# A minibinder on the edge of a bS18 acetyltransferase sheet

The binder covers a patch of β-strands and loops on [ribosomal protein bS18]-alanine N-acetyltransferase from unclassified Candidatus Arthromitus. The patch combines exposed aromatic and isoleucine side chains with several acidic ones, and the 84-residue minibinder meets it mainly through helices 3 and 4.

Target sequence, possibly a single domain of the protein: MIDFKKIHVKKSNSSHINSIYLISKSNIKNSWSIESFNDDFNNIFSEYFSLMYENKIIGFISIWVIIDEVTITNISIHNEYKGIGLSNYLMDYLINNYDNYTILLEVRESNKIAINLYKKFKFKEIGRRNNYYKFPSEDAIIMKKF

Starting binder: SILEAIERAMEKAEADGNFALYDKFAEIYDLIAPGIANFDSFSPEKKRKFEIAIKHLGLALGLPNPDAQLKAVEKIIDYVKRNQ

Backbone model:
Amino acid sequence: MIDFKKIHVKKSNSSHINSIYLISKSNIKNSWSIESFNDDFNNIFSEYFSLMYENKIIGFISIWVIIDEVTITNISIHNEYKGIGLSNYLMDYLINNYDNYTILLEVRESNKIAINLYKKFKFKEIGRRNNYYKFPSEDAIIMKKF
Amino acid sequence: SILEAIERAMEKAEADGNFALYDKFAEIYDLIAPGIANFDSFSPEKKRKFEIAIKHLGLALGLPNPDAQLKAVEKIIDYVKRNQ
């Protein structure tokens, strides 16, 4: 049973990257390699935030911040902790800390659960990129929060 | 200068056969070159927005991953276009 009082979001450090990689790999086909996560973590535009249950990393969100726009690059919850709304903690943290930014993302058209989550947080579909995703090939829906 | 840095980045992109990146560098070059020439005539707000764009472009040119460069430059192009 999850004690929700022990859940918090914190800025990721380099020691979190292996756990972030493993969470992403377990959830996403063709997820980023460990090398790609390390490169992106050190990218001057990137910010990473870990969802913590006590000292255990149970999820993360990664973003790029360029000028006046935030792009969500990755969001994932550990498989054993899915289905109880924990992604809301990451989304609330992002929106509260970047309230003066427009926020953008791409999502697989078939990922209706994520699309509905984003709509709950006031994102709207603004476009589509044909065959943006690979393995399998699939359109991306572009969503924006104004 | 930022224009010389873009020219070097274009040479590398061409040598690598990365024509998508080359084209985006050419696009941002053409967008900012008139602004550099006319910077002193800008309003204070336009100067601030232009300087922010140039700063972020310099940061993007320093990215080691060309796919990351492409995505960052695309965002900066969009910003410059929204702000003239």

All structures and outcomes here are computed, not measured, and changes in binding reflect how a structure prediction model rates each variant's interface. Every round applies substitutions to the binder's best version so far, the baseline, and is compared with it.

## Round 1: R82E

R82E is predicted to weaken binding sharply. In the baseline, Arg82 on binder helix 4 forms salt bridges with target Asp68 and Glu69, whereas the variant has no reliable pose. Glutamate probably turns that attraction into repulsion.

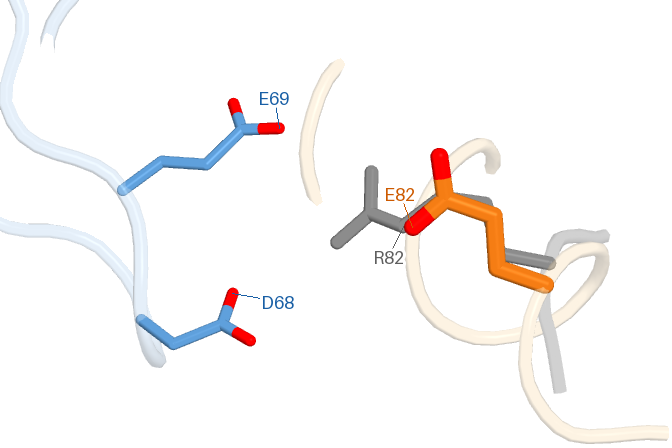
R82E near target Asp68 and Glu69, with the old side chain in gray, the new one in orange and target residues in blue. Only one of the repeated predictions is pictured each time, with dashes for its possible hydrogen bonds; only those that persist from model to model count as bonds in the text.

## Round 2: I76F

I76F scores below the baseline. Ile76 on binder helix 4 only grazes target Ile66 and Ile67, while phenylalanine packs against both. Contacts shift elsewhere too: binder Lys49 and Lys75 gain salt bridges, but Ala72 leaves target Phe45, Ala68 leaves target Trp64, and Arg82 loses target Asp68. The ring may make room for itself by displacing the helix.

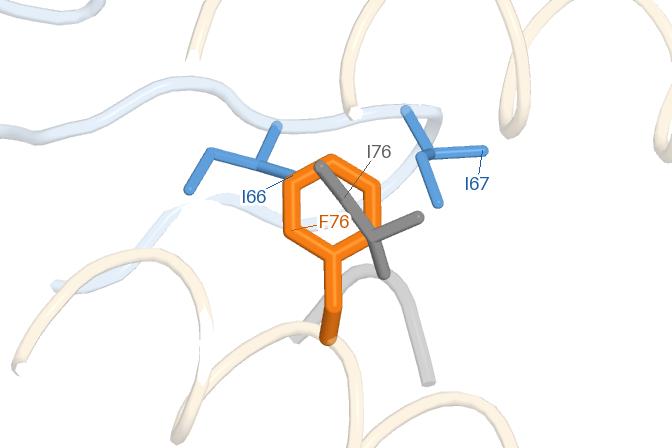
I76F beside target Ile66 and Ile67.

## Round 3: I76Y/R82A

I76Y/R82A ranks far worse. The model cannot place this variant with confidence. Tyrosine adds bulk by target Ile66 and Ile67, and alanine cannot make the salt bridges of binder Arg82. Either could be responsible.

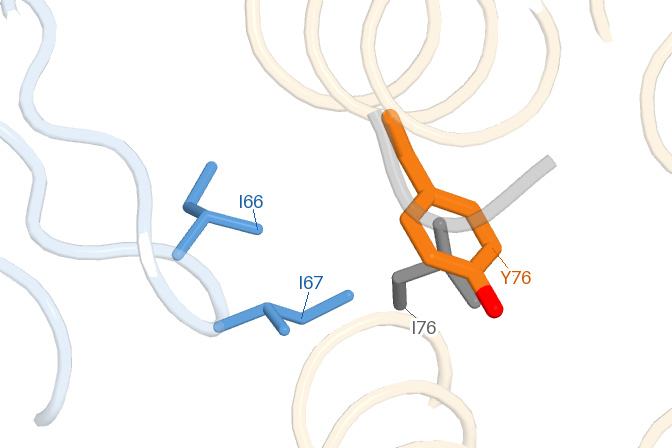
I76Y with target Ile66 and Ile67.

## Round 4: I52V/Y79M

I52V/Y79M is predicted to be very damaging. In the baseline, Ile52 on binder helix 3 rests on target Ile67, and Tyr79 on helix 4 lies against target Ile67 and Asp68. The variant has no dependable pose. A shorter side chain and a lost ring may leave target Ile67 poorly covered, though their effects cannot be separated.

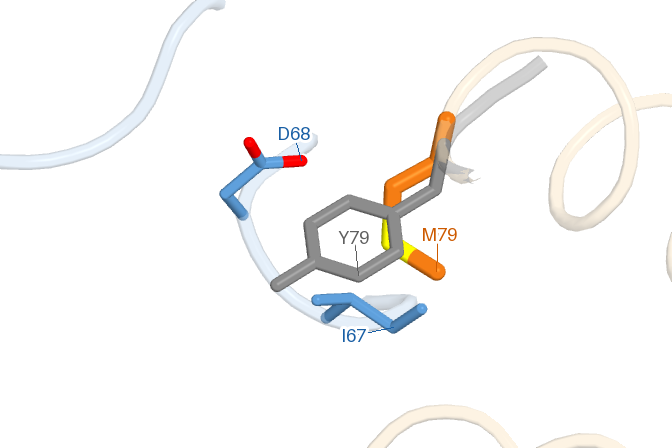
Y79M near target Ile67 and Asp68, with the variant laid onto the baseline's pose.

## Round 5: K75R/R82S

K75R/R82S falls far below the baseline by the score. Lys75 on binder helix 4 normally packs against target Ile66 and hydrogen-bonds to target Thr71. Arginine keeps that charge in a broader group, while serine removes the charge at binder position 82. No trustworthy pose emerges, and the pairing leaves open whether K75R alone would be tolerated.

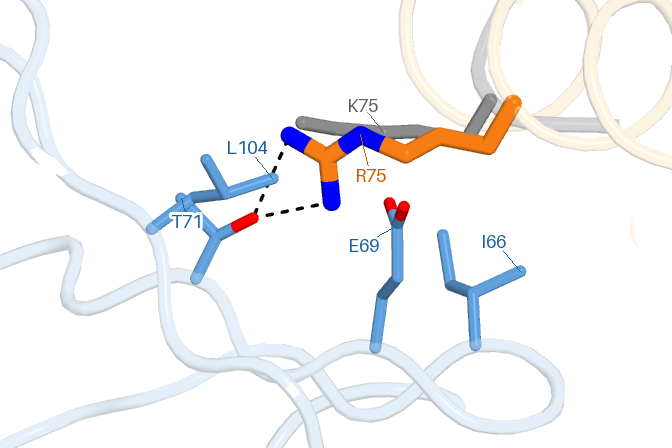
K75R among target Ile66, Glu69, Thr71 and Leu104.

## Round 6: R82V

R82V is predicted to weaken binding greatly. Short, nonpolar valine cannot replace the salt bridges to target Asp68 and Glu69, and the binder's placement becomes uncertain. Since no negative charge is added here, losing arginine appears costly in itself.

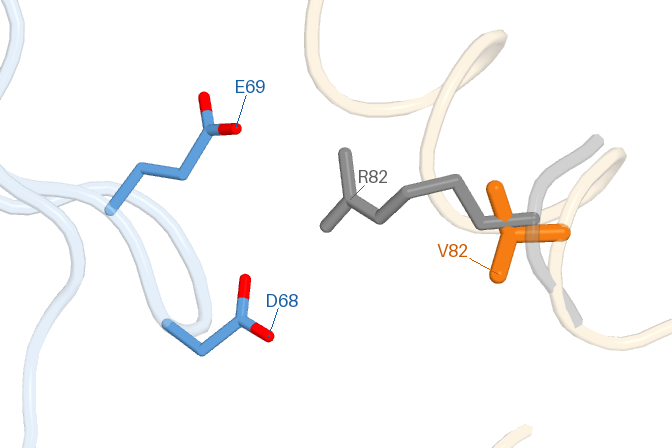
R82V next to target Asp68 and Glu69.

## Round 7: K75F

K75F is far inferior by the score. No convincing complex is modelled. Lysine offers a slender aliphatic stem to target Ile66 and a polar tip to target Thr71, a combination that a rigid, nonpolar ring probably cannot imitate.

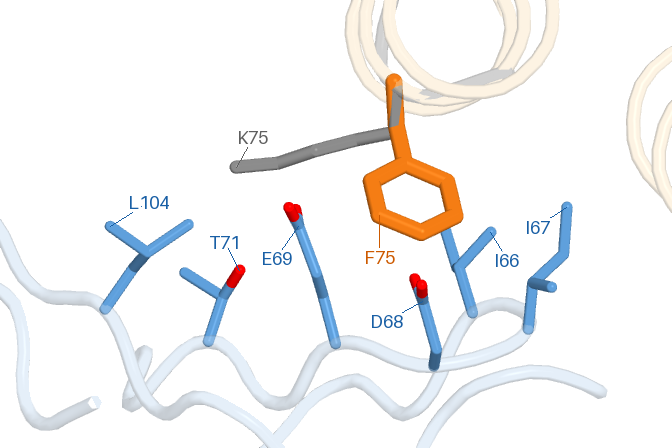
K75F near target Ile66, Glu69, Thr71 and Leu104, with the variant laid onto the baseline's pose.

## Round 8: L59Y/Y79W

L59Y/Y79W is predicted to strengthen binding and becomes the baseline. On binder helix 3, Tyr59 covers target Ile44 and Phe45, as leucine did. Binder Trp79 keeps target Ile67, extends to Glu69 and hydrogen-bonds to Asp68.

Binder Lys75 also gains a salt bridge to target Glu106 and packing against Thr71, and binder Ile76 settles on target Ile66. Meanwhile, binder Ala68 loses target Trp64, and Arg82 keeps only Glu69 as a salt-bridge partner. The indole, with its broad face and NH donor, plausibly suits this part-hydrophobic, part-acidic site, but the credit belongs to the pair.

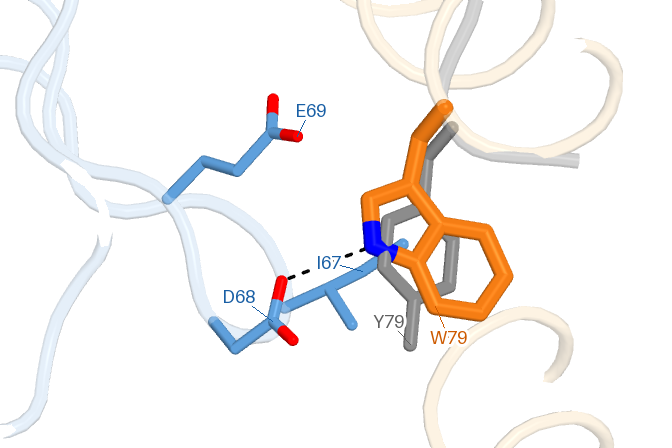
Y79W against target Ile67, Asp68 and Glu69, with the old binder laid onto the new pose.

## Round 9: K71R

K71R scores above the baseline and is carried forward. On binder helix 4, arginine preserves lysine's packing against target Trp64 and adds a salt bridge to target Glu106. Its longer reach likely lets it serve both the ring and the carboxylate.

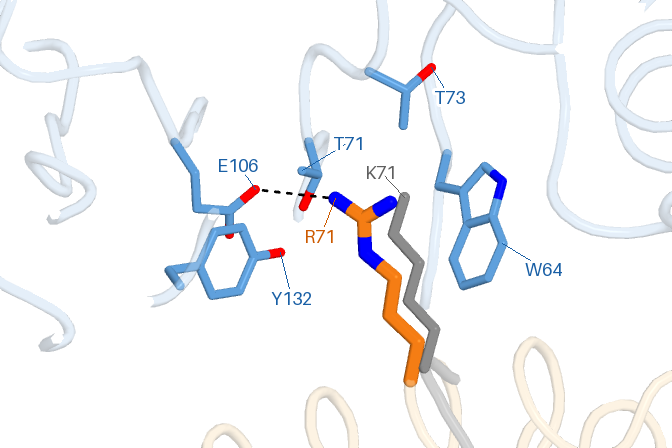
K71R with target Trp64, Thr71, Thr73, Glu106 and Tyr132.

## Round 10: H56F/W79Y

H56F/W79Y ranks much worse. His56 on binder helix 3 packs against target Phe45, Ile66 and Ile67 and hydrogen-bonds to the Ile67 backbone. Phenylalanine keeps the isoleucines but loses Phe45 and cannot make that bond. Binder Tyr79 gives up tryptophan's hydrogen bond to target Asp68 and its contact with Glu69.

Binder Arg82 regains target Asp68, but Ala53, Ala72 and Ile76 each lose some packing. The missing hydrogen bonds are a plausible cause, with neither substitution isolated.

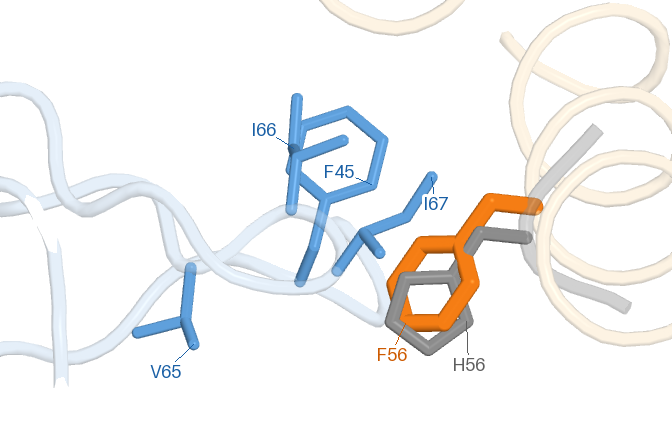
H56F beside target Phe45, Val65, Ile66 and Ile67.

## Round 11: P44E

P44E is predicted to be tolerated, scoring about level with the baseline, and is not kept. Neither proline nor glutamate at this position on binder helix 3 makes lasting contact with the target, which probably explains the indifference.

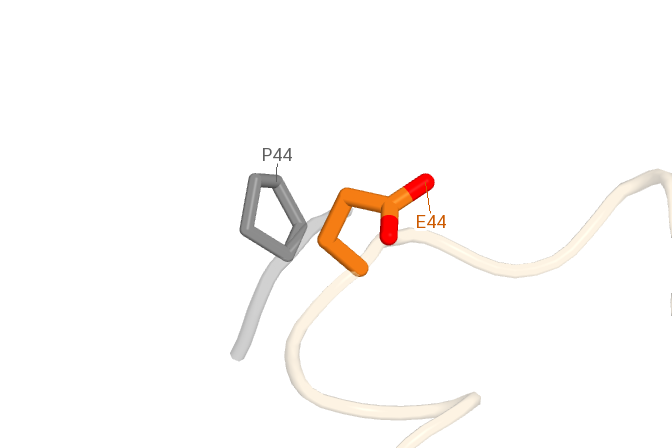
P44E, with no target residue close enough to be drawn.

## Round 12: R82N

For R82N, the prediction is much weaker binding. Binder Arg82 pairs with target Glu69, whereas asparagine finds no stable partner. Polarity without length or positive charge appears insufficient.

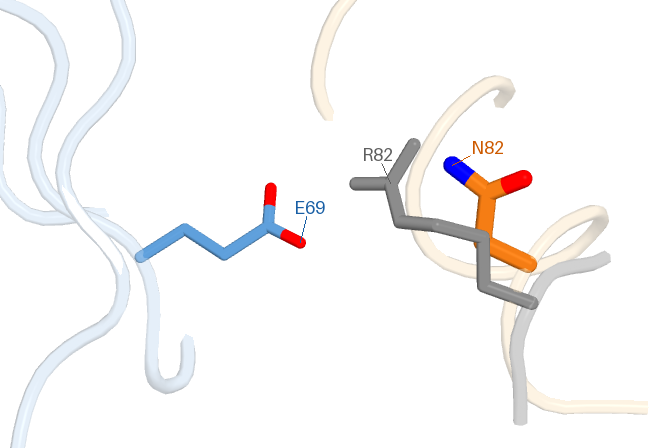
R82N near target Glu69.

## Round 13: R82K

R82K is inferior by the score. Lysine retains the salt bridge to target Glu69, and binder Glu74 even gains one with target Arg129, so the contacts do not explain the drop. It is smaller than with asparagine, suggesting that charge supplies part of what is needed and arginine's geometry may supply the rest.

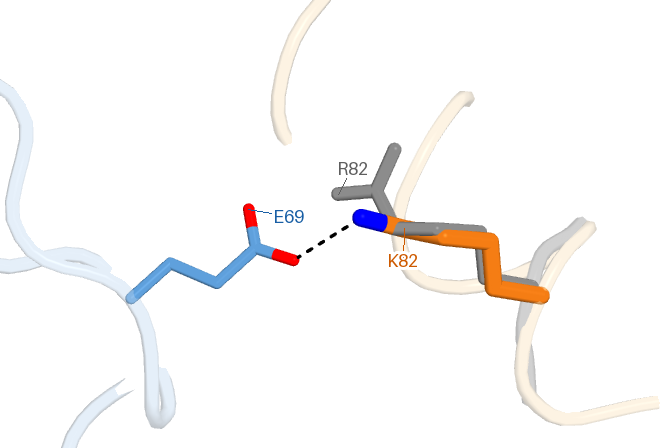
R82K with target Glu69.

## Round 14: I52L

I52L is predicted to be advantageous and joins the baseline. Both side chains at binder position 52 pack against target Ile67, so the contacts reveal no cause. Leucine may fit more snugly, and it generally favors a helix more than β-branched isoleucine does.

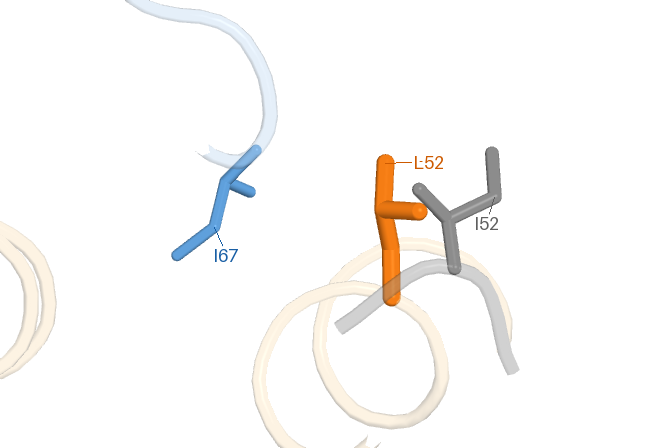
I52L against target Ile67.

## Round 15: H56W/Y59W

H56W/Y59W scores far below the baseline. Binder His56 and Tyr59 lie on successive helical turns and share target Phe45, and with both replaced the model finds no credible pose. The tryptophans may crowd this region or disrupt the hydrogen bond to the target's Ile67 backbone, but their separate roles are unknown.

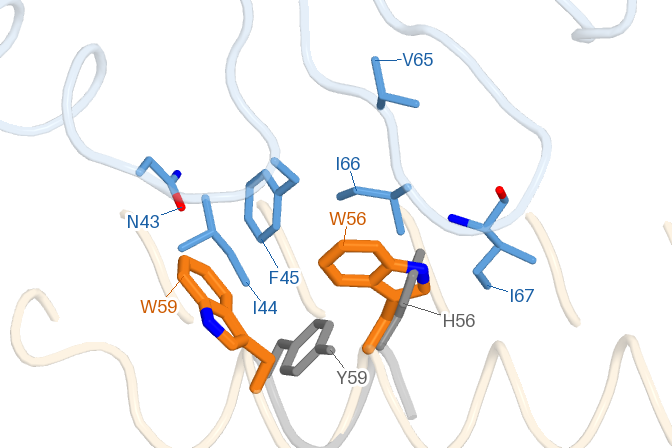
H56W/Y59W near target Asn43, Ile44, Phe45, Val65, Ile66 and Ile67.

## Round 16: A53W

A53W is predicted to be severely damaging. On binder helix 3, tryptophan touches target Ile67 as alanine did, but binder Ile76 loses that residue and binder Leu63 loses target Phe45. The large ring probably holds neighboring parts of the interface apart.

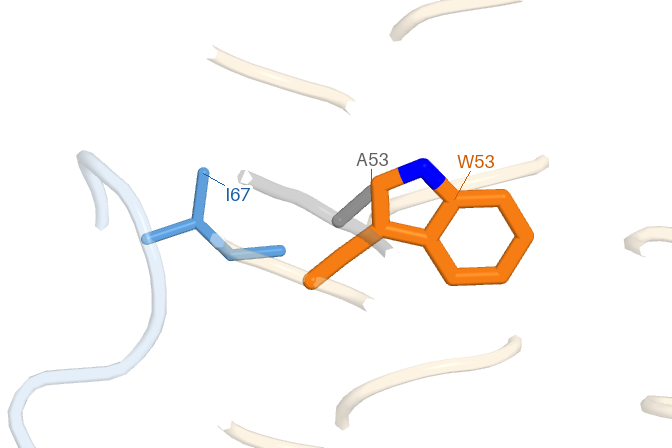
A53W beside target Ile67.

## Round 17: Y59R/A68Y

Y59R/A68Y ranks worse. Binder Arg59 still lies on target Ile44 and Phe45. On binder helix 4, Ala68 only brushes target Asn43 and Trp64, whereas tyrosine packs against target Asp39, Asp40 and Trp64. The added contact brings no net benefit, perhaps because charged arginine suits a hydrophobic patch poorly, although Tyr68 could also be at fault.

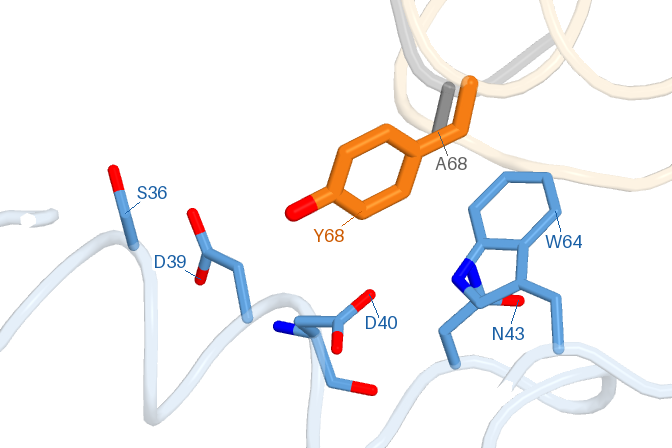
A68Y among target Ser36, Asp39, Asp40, Asn43 and Trp64.

## Round 18: K49F/A68I

K49F/A68I leaves predicted binding essentially unchanged and is not adopted. On binder helix 3, Phe49 exchanges lysine's salt bridge with target Asp68 for packing. Binder Ile68 contacts target Asp39 and Trp64, and binder Asn65 gains a hydrogen bond to Asp39, while binder Ile76 loses target Ile67. Gains and losses may cancel, or both substitutions may matter little.

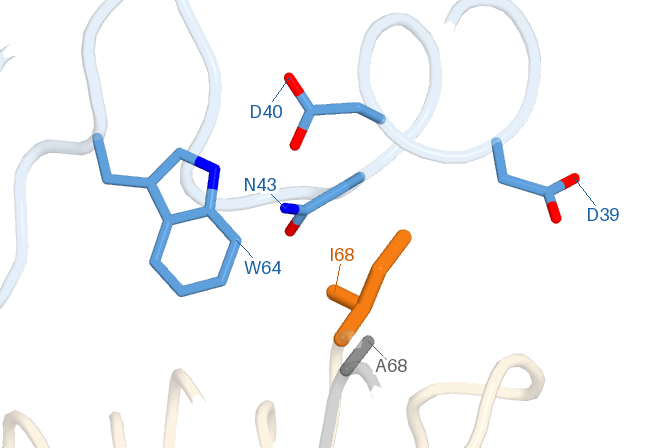
A68I with target Asp39, Asp40, Asn43 and Trp64.

## The resulting design

The best design carries I52L/L59Y/K71R/Y79W. It ranks far better than the starting binder, and its interface is predicted with confidence.

Final binder: SILEAIERAMEKAEADGNFALYDKFAEIYDLIAPGIANFDSFSPEKKRKFELAIKHLGYALGLPNPDAQLRAVEKIIDWVKRNQ

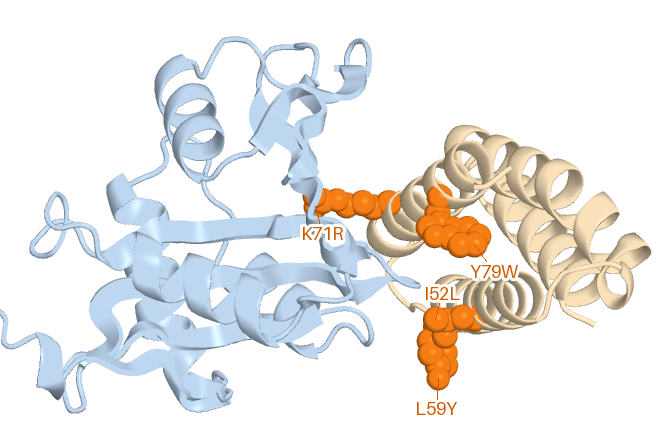
The whole final complex, with the target in pale blue, the binder in pale orange and side chains that differ from the start as orange spheres.

## What this target wants from a binder

The predictions favor close, uncrowded cover of target Phe45, Ile66 and Ile67. Binder His56 spans these residues and bonds to the target backbone. Around it, the preferred set is leucine at 52, alanine at 53, tyrosine at 59 and isoleucine at 76, with Ala60, Leu63 and Ala72 completing the packing on target Phe45. Tryptophan at binder position 79 links this core to the acidic residues. The evidence for positions 56, 59 and 79 comes only from paired substitutions.

Toward the target's carboxylates, the predictions favor long, positive side chains: binder Arg82 for Glu69, and Arg71 and Lys75 for Glu106, with their stems on target Trp64 and Ile66 respectively. Salt bridges from binder Lys49 to target Asp68 and binder Asp78 to target Arg129 complete the modelled interface.

The predictions argue against replacing binder Arg82, even with lysine, and against large rings at binder positions 53, 75 and 76. Added bulk at binder position 68 brings no predicted gain in the combinations tried.